Mutations in a minibinder against a bacterial YgjP-like metallopeptidase domain

The starting design is a 67-residue helical minibinder that rests its second and third helices against a bacterial YgjP-like metallopeptidase domain-containing protein. All structures and changes in binding described here are computed, and none is measured.

Target sequence: MTTALRAKPVPTPLFKRRVDRWATKIGVQPKRVYVQAMRNKWASCSTAGRVYFSADLLSEPASFQDRVIAHELLHLLIPNHGALFKSFMNAYLPQGRAQRRDLACSRPGK

Starting design: MSEEVSEVSELKKEVAEAFREAKKTGDYDKAANLLVRVQARAQQLPSDDYRKVIKEFKKELDEIMNQ

A model of the two together, with the target as the first chain:
């Protein structure tokens, strides 16, 4: 359960509050936010506006949490990863640190 | 609030103008930055007015995405 090298996860209610603040900032209203086991991705959303986040995300740094949250919530406005989506991600999370972790919403890999 | 004073009308106009410029240039960075600021201003409106502005955003996005 606990590993010596992993940060303790933020409590789910605090994480959901963080999601709600992002939803307000982006101007979307997810129908419901879920935190659950997800092994192959950090987040997903349905066409019905349900948004899912991996429980593993809650153990990641806050900056990475922000990027995943914003990325998934932005899909409620822009479904596809095109130039428009990328421009909005940069507007919400400026690219002063355009690192590999800022570009991934799936699990890291080469 | 009507066209001359309506914050909703002004914000919808800004959305349409930003997307018109982005379509013309192919550069969405200015449009995205403007739209983020427009959304922040719309957040201060009653929920129905806010939704009208967001609906305009979605309309413009859908037009681009479905072309």
């Amino acid at each position: 359960m606990t590993t010596a090298l992993r940060a303790k996860p933020v409590p789910t209610p605090l994480f959901k509050r963080r999601v709600d603040r992002w939803a307000t900032k982006i101007g979307v209203q997810p129908k419901r936010v879920y935190v659950q086991a997800m092994r192959n991705k950090w987040a997903s959303c349905s066409t019905a506006g349900r948004v899912y986040f991996s429980a593993d995300l809650l153990s990641e740094p806050a900056s990475f949490q922000d990027r995943v949250i914003a990325h998934e919530l932005l899909h409620l406005l822009i479904p596809n990863h095109g130039a428009l989506f990328k421009s909005f991600m940069n507007a919400y999370l400026p690219q002063g640190r355009a690192q590999r972790r800022d570009l991934a919403c799936s699990r890291p890999g080469k | 609030m009507s066209e001359e004073v309506s914050e909703v009308s002004e914000l919808k106009k800004e959305v349409a103008e930003a997307f018109r410029e982005a379509k013309k240039t192919g550069d969405y960075d200015k449009a995205a930055n403007l739209l983020v600021r427009v959304q922040a201003r719309a957040q201060q409106l009653p929920s129905d007015d806010y939704r009208k502005v967001i609906k305009e955003f979605k309309k413009e996005l859908d037009e681009i995405m479905n072309q």

The binder's second helix runs along the target's Ala83, Leu84, Ser87, Phe88, Ala91 and Tyr92 and reaches Thr24 and Ile26, with hydrogen bonds from its own Asp29 and Gln39. The third helix lies against the target's Gly27, Leu77, Ile78 and Leu84. Each candidate mutates the incumbent, the best design so far, and is compared with it.

The first candidate is Tyr50→Gln, at a third-helix position that only grazes the target's Thr24 and Gly27. Predicted affinity decreases, and the starting design stays. The variant cannot be placed reliably on the target, which such light contacts do little to explain.

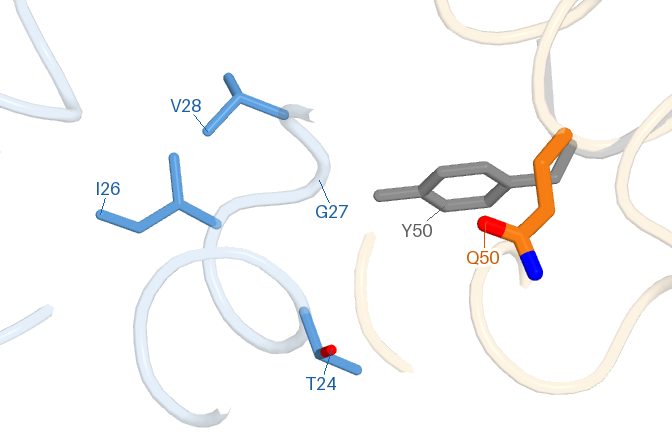
Tyr50→Gln overlaid on the earlier pose near target Thr24 and Gly27, with the old side chain gray, the new one orange and target residues blue. Here and below, any dashes link polar atoms that lie close in one sampled model; the text goes by what most predictions agree on, which may be fewer bonds.

In Ile54→Thr/Asp62→Gln, the isoleucine lies against the target's Gly27 and the aspartate has no lasting contact. The pair ranks higher and becomes the incumbent. Thr54 keeps the Gly27 contact, Gln62 makes no stable contact, and the binder's Gln39 gains a hydrogen bond to the target's Lys25 backbone. A smaller, more polar residue may suit the loop at Gly27, but the two effects cannot be separated.

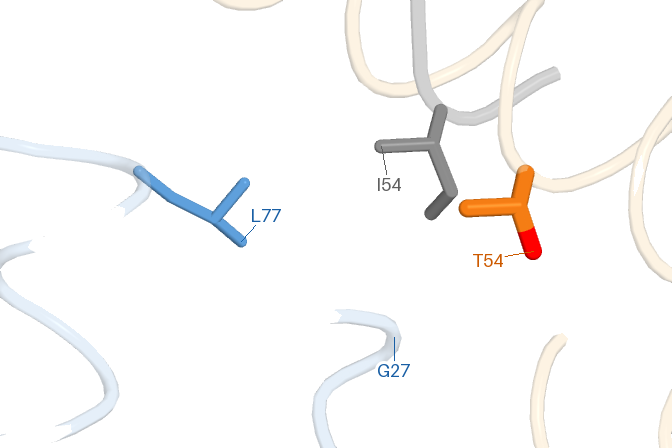
Ile54→Thr with target Gly27 and Leu77.

Leu35→Tyr replaces a second-helix leucine that packs against the target's Phe88. It is predicted to boost binding and is kept. The tyrosine touches Leu77, Phe88 and Tyr92 and hydrogen-bonds to the Ile26 backbone, although the binder's Gln39 loses its bonds to Lys25 and Tyr92 and its Phe57 leaves Leu77. The ring probably fills a hydrophobic hollow while its hydroxyl finds a polar partner at the edge.

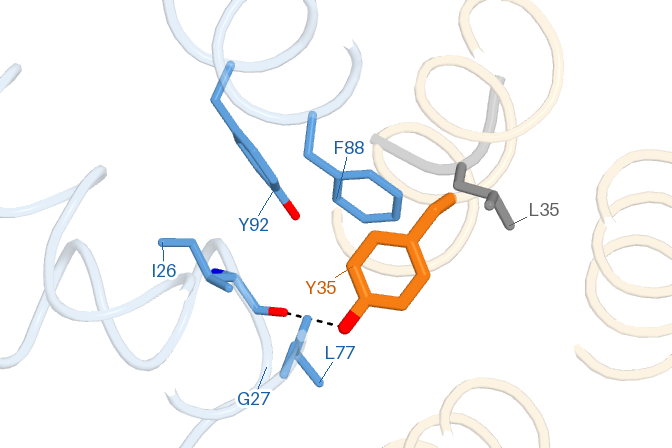
Leu35→Tyr among target Ile26, Leu77, Phe88 and Tyr92.

One turn along, Val36→Gly removes a side chain resting on the target's Ala91 and Tyr92. This candidate ranks lower. Glycine hardly reaches Tyr92, and the likely costs are lost packing and a less stable helix.

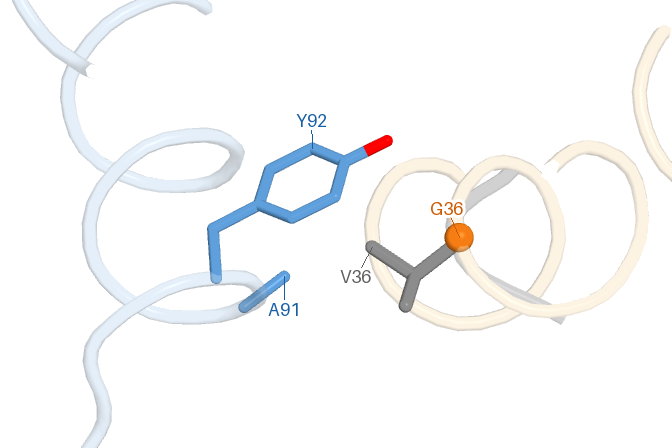
Val36→Gly beside target Ala91 and Tyr92.

Tyr28→Met/Val36→Phe alters the same valine along with the tyrosine that covers the target's Ala83 and Leu84. Predicted affinity decreases sharply. Met28 retains both partners, whereas Phe36 touches only Tyr92. Either the loss of a flat ring at 28 or excess bulk at 36 could be responsible.

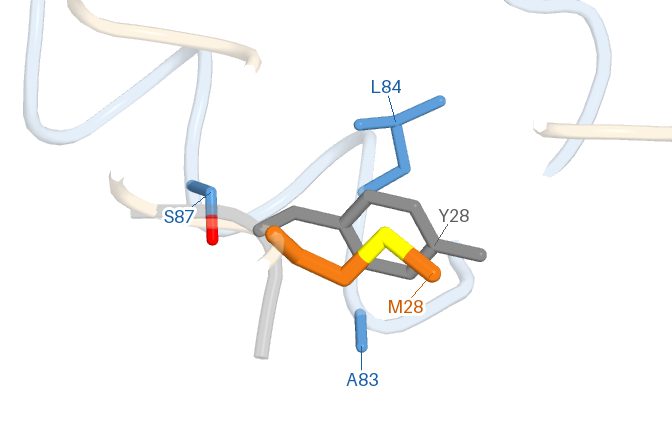
Tyr28→Met near target Ala83, Leu84 and Ser87.

Tyr50→Asp/Lys58→Asp puts two acids into the third helix, where Tyr50 now has no lasting contact and Lys58 lies along the target's Leu77. The design ranks far worse, and its placement is uncertain. A short, charged aspartate is plausibly a poor substitute for lysine's long aliphatic stem beside a leucine, though position 50 may share the blame.

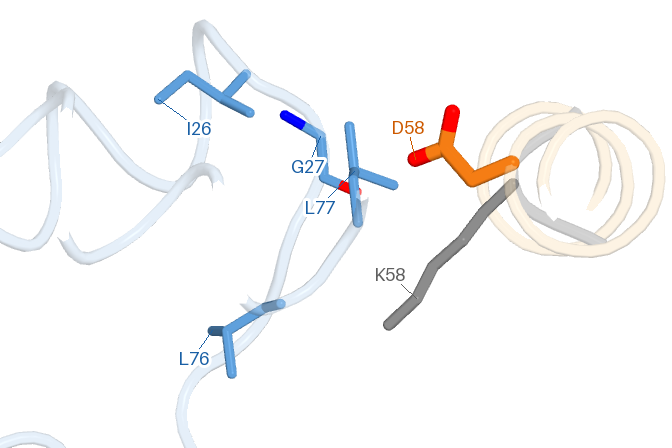
Lys58→Asp overlaid on the earlier pose, near target Leu76 and Leu77.

Phe19→Tyr/Tyr35→Trp changes a first-helix residue without stable target contact and the tyrosine that bridges the target's Ile26, Leu77, Phe88 and Tyr92. The combination is predicted to diminish binding. Trp35 keeps these partners and the backbone hydrogen bond, and Tyr19 reaches Leu84, but the binder's Leu61 parts from Phe88. The larger side chains may crowd their neighbours.

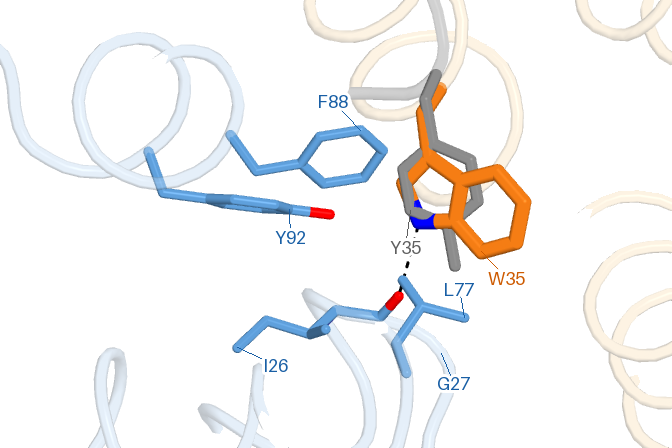
Tyr35→Trp among target Ile26, Leu77, Phe88 and Tyr92.

In Gln39→Ala/Tyr50→Asn, the glutamine packs against the target's Ile26 and the tyrosine has no regular partner. The result ranks worse. Ala39 merely brushes Lys25, Asn50 stays unengaged, and contacts disappear between binder Tyr35 and target Tyr92 and between binder Met65 and target Ile78. All the candidates that replace Tyr50 have ranked lower, suggesting a role for the ring that its contacts do not reveal.

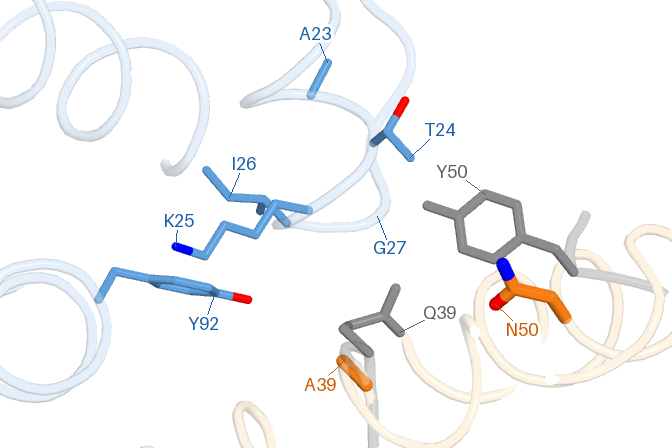
Gln39→Ala/Tyr50→Asn with target Ala23 through Gly27 and Tyr92.

Asp29→Thr/Ala32→Tyr affects two residues facing the target's Ser87. Asp29 hydrogen-bonds to it through side chain and backbone, and Ala32 sits against it and Phe88. Predicted affinity decreases steeply. No dependable pose emerges, perhaps because a polar anchor is lost or because tyrosine cannot fit where the helices approach so closely.

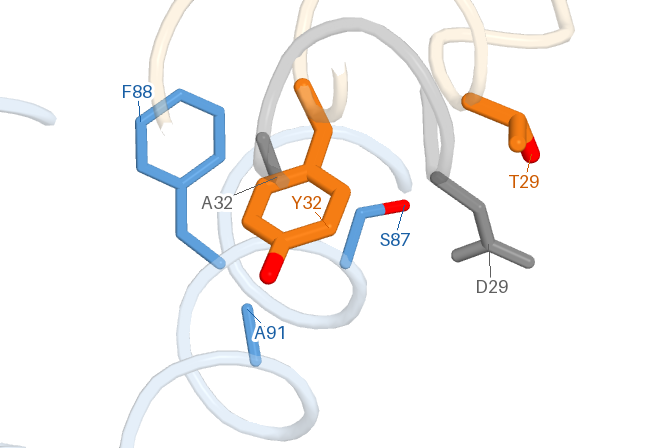
Asp29→Thr/Ala32→Tyr near target Ser87, Phe88 and Ala91.

Tyr28→Trp enlarges the ring over the target's Ala83 and Leu84. It ranks better and is carried forward. Tryptophan keeps both contacts, and elsewhere the binder's Gln62 gains a hydrogen bond to the Leu77 backbone while its Leu61 leaves Phe88. The broader ring probably covers this nonpolar patch more fully.

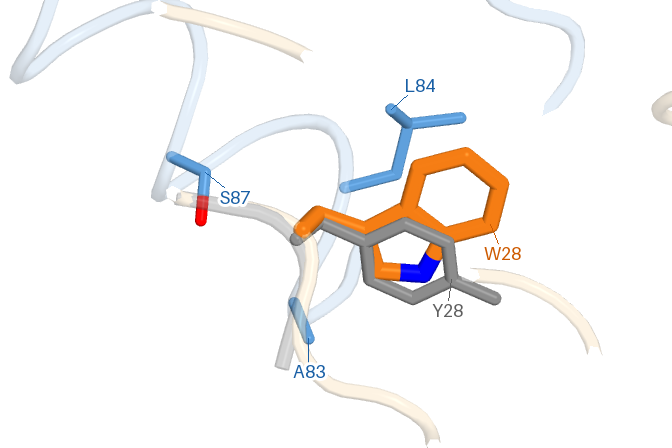
Tyr28→Trp over target Ala83, Leu84 and Ser87.

Gln39→Val/Arg51→Leu replaces two polar residues, the first now skimming the target's Thr24 through Gly27 and the second skimming its Gln29. Predicted affinity increases, and both mutations are retained. Val39 remains peripheral and the binder's Tyr35 loses its packing against Ile26, but Leu51 and Lys55 now pack against target Gln29, and Thr54 hydrogen-bonds to it. Closer engagement of this loop may explain the gain, though neither mutation can claim it alone.

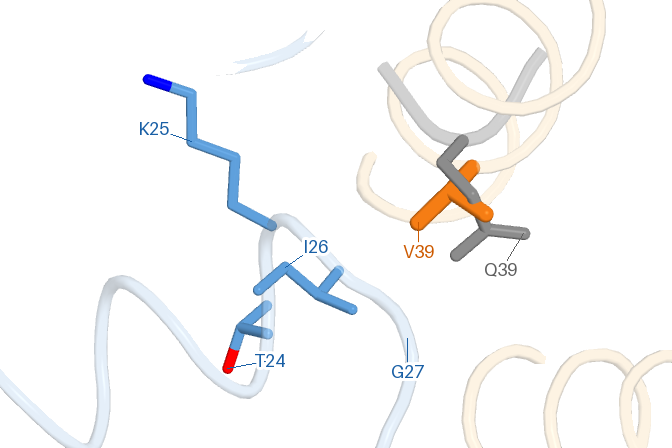
Gln39→Val beside target Thr24 through Gly27.

Ala32→Val/Met65→Ile introduces branched side chains where alanine meets the target's Ser87 and Phe88 and methionine meets its Leu84. This pair ranks higher and becomes the incumbent. Val32 holds the same partners, and Ile65 reaches Ile78 and Pro79 as well as Leu84, while the binder's Val36 loses Ala91. Modest additions to hydrophobic packing, at either site or both, are the likely cause.

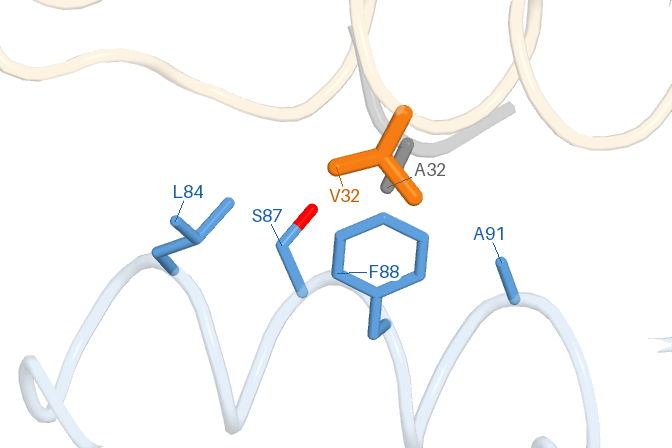
Ala32→Val with target Leu84, Ser87, Phe88 and Ala91.

Leu51→Arg/Lys58→Val changes the leucine on the target's Gln29 and the lysine that lies along Leu77 and now hydrogen-bonds to the Leu76 backbone. The ranking is essentially unchanged, so the incumbent stands. Val58 touches Leu77 without the hydrogen bond, while Arg51 packs against Gln29 and bonds to it through its own backbone.

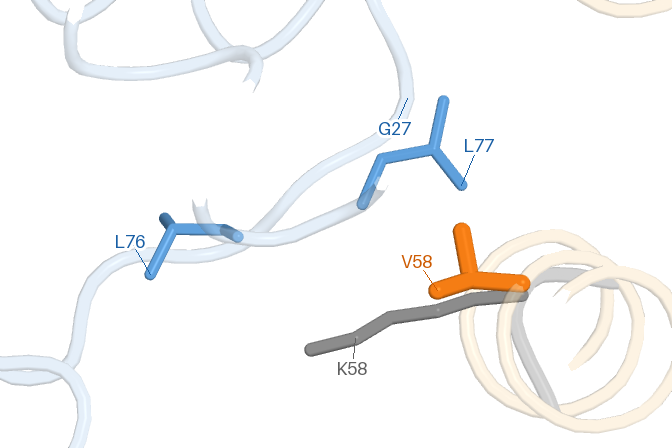
Lys58→Val, from the double mutant, near target Gly27, Leu76 and Leu77.

Lys58→Val alone tests the same lysine, with its Leu76 and Leu77 contacts, while Leu51 remains. It is predicted to diminish binding greatly, and the pose is unreliable. Valine cannot reproduce lysine's reach or its amine, so Arg51 may have compensated in the preceding candidate. The effect of a mutation can thus depend on what accompanies it.

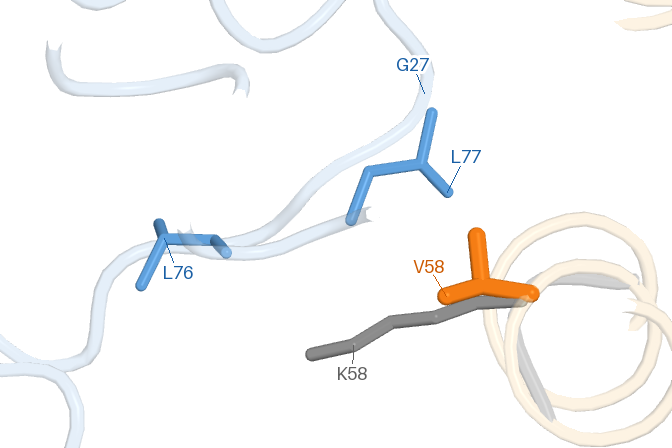
Lys58→Val alone, overlaid on the earlier pose near target Gly27, Leu76 and Leu77.

Glu10→Ala concerns a first-helix residue with no lasting target contact. Predicted affinity holds about level, and the mutation is not kept. Alanine is equally remote from the interface.

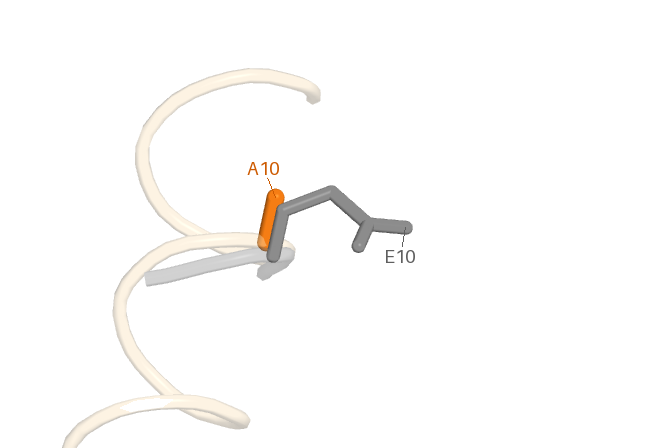
Glu10→Ala, with no target residue close enough to draw.

Gln44→Lys adds a charge at a second-helix position that also lacks a target partner. It ranks about the same, leaving the incumbent in place. The lysine finds no stable contact either, which probably explains its neutrality.

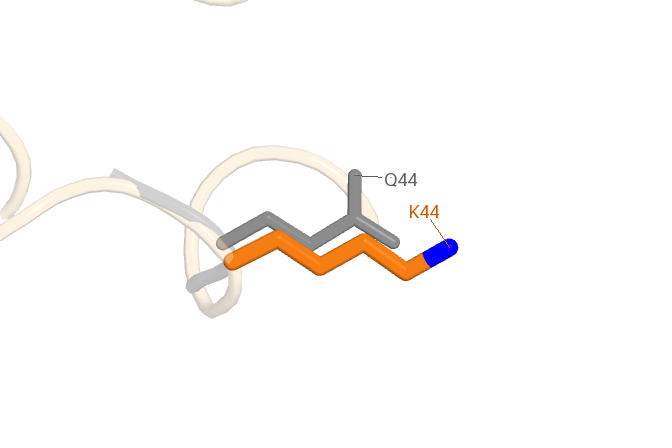
Gln44→Lys, with no target residue close enough to draw.

The best design overall carries Tyr28→Trp/Ala32→Val/Leu35→Tyr/Gln39→Val/Arg51→Leu/Ile54→Thr/Asp62→Gln/Met65→Ile. It ranks far higher than the start, and its interface is modelled with confidence.

Final design: MSEEVSEVSELKKEVAEAFREAKKTGDWDKAVNLYVRVVARAQQLPSDDYLKVTKEFKKELQEIINQ

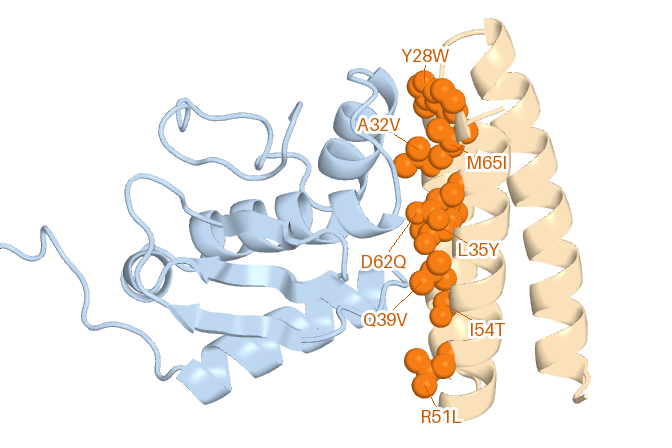
The final complex, with the target pale blue, the binder pale orange and side chains that differ from the start as orange spheres.

The predictions favor a binder that covers the target's hydrophobic surface with well-sized side chains and hydrogen-bonds to the backbone around it. On the binder's second helix, this means tryptophan at 28 over Ala83 and Leu84, and tyrosine at 35 against Leu77 and Phe88, bonded to Ile26. Those two mutations improve the ranking on their own. Compact valines suit 32 and 36, and Asp29 supplies the bond to Ser87.

On the third helix, the favored design keeps Tyr50, which ends up packed against and hydrogen-bonded to the target's Thr24. Its Leu51, Thr54 and Lys55 meet the loop at Gly27 and Gln29, its long, polar Lys58 and Gln62 reach the backbone around Leu76 and Leu77, and its Ile65 covers Ile78, Pro79 and Leu84. The predictions argue against glycine at 36, smaller polar residues at 50 and shortening Lys58 without compensation. Large rings at 32 or 36 and tryptophan at 35 also look unfavorable, although each is tested only alongside another mutation.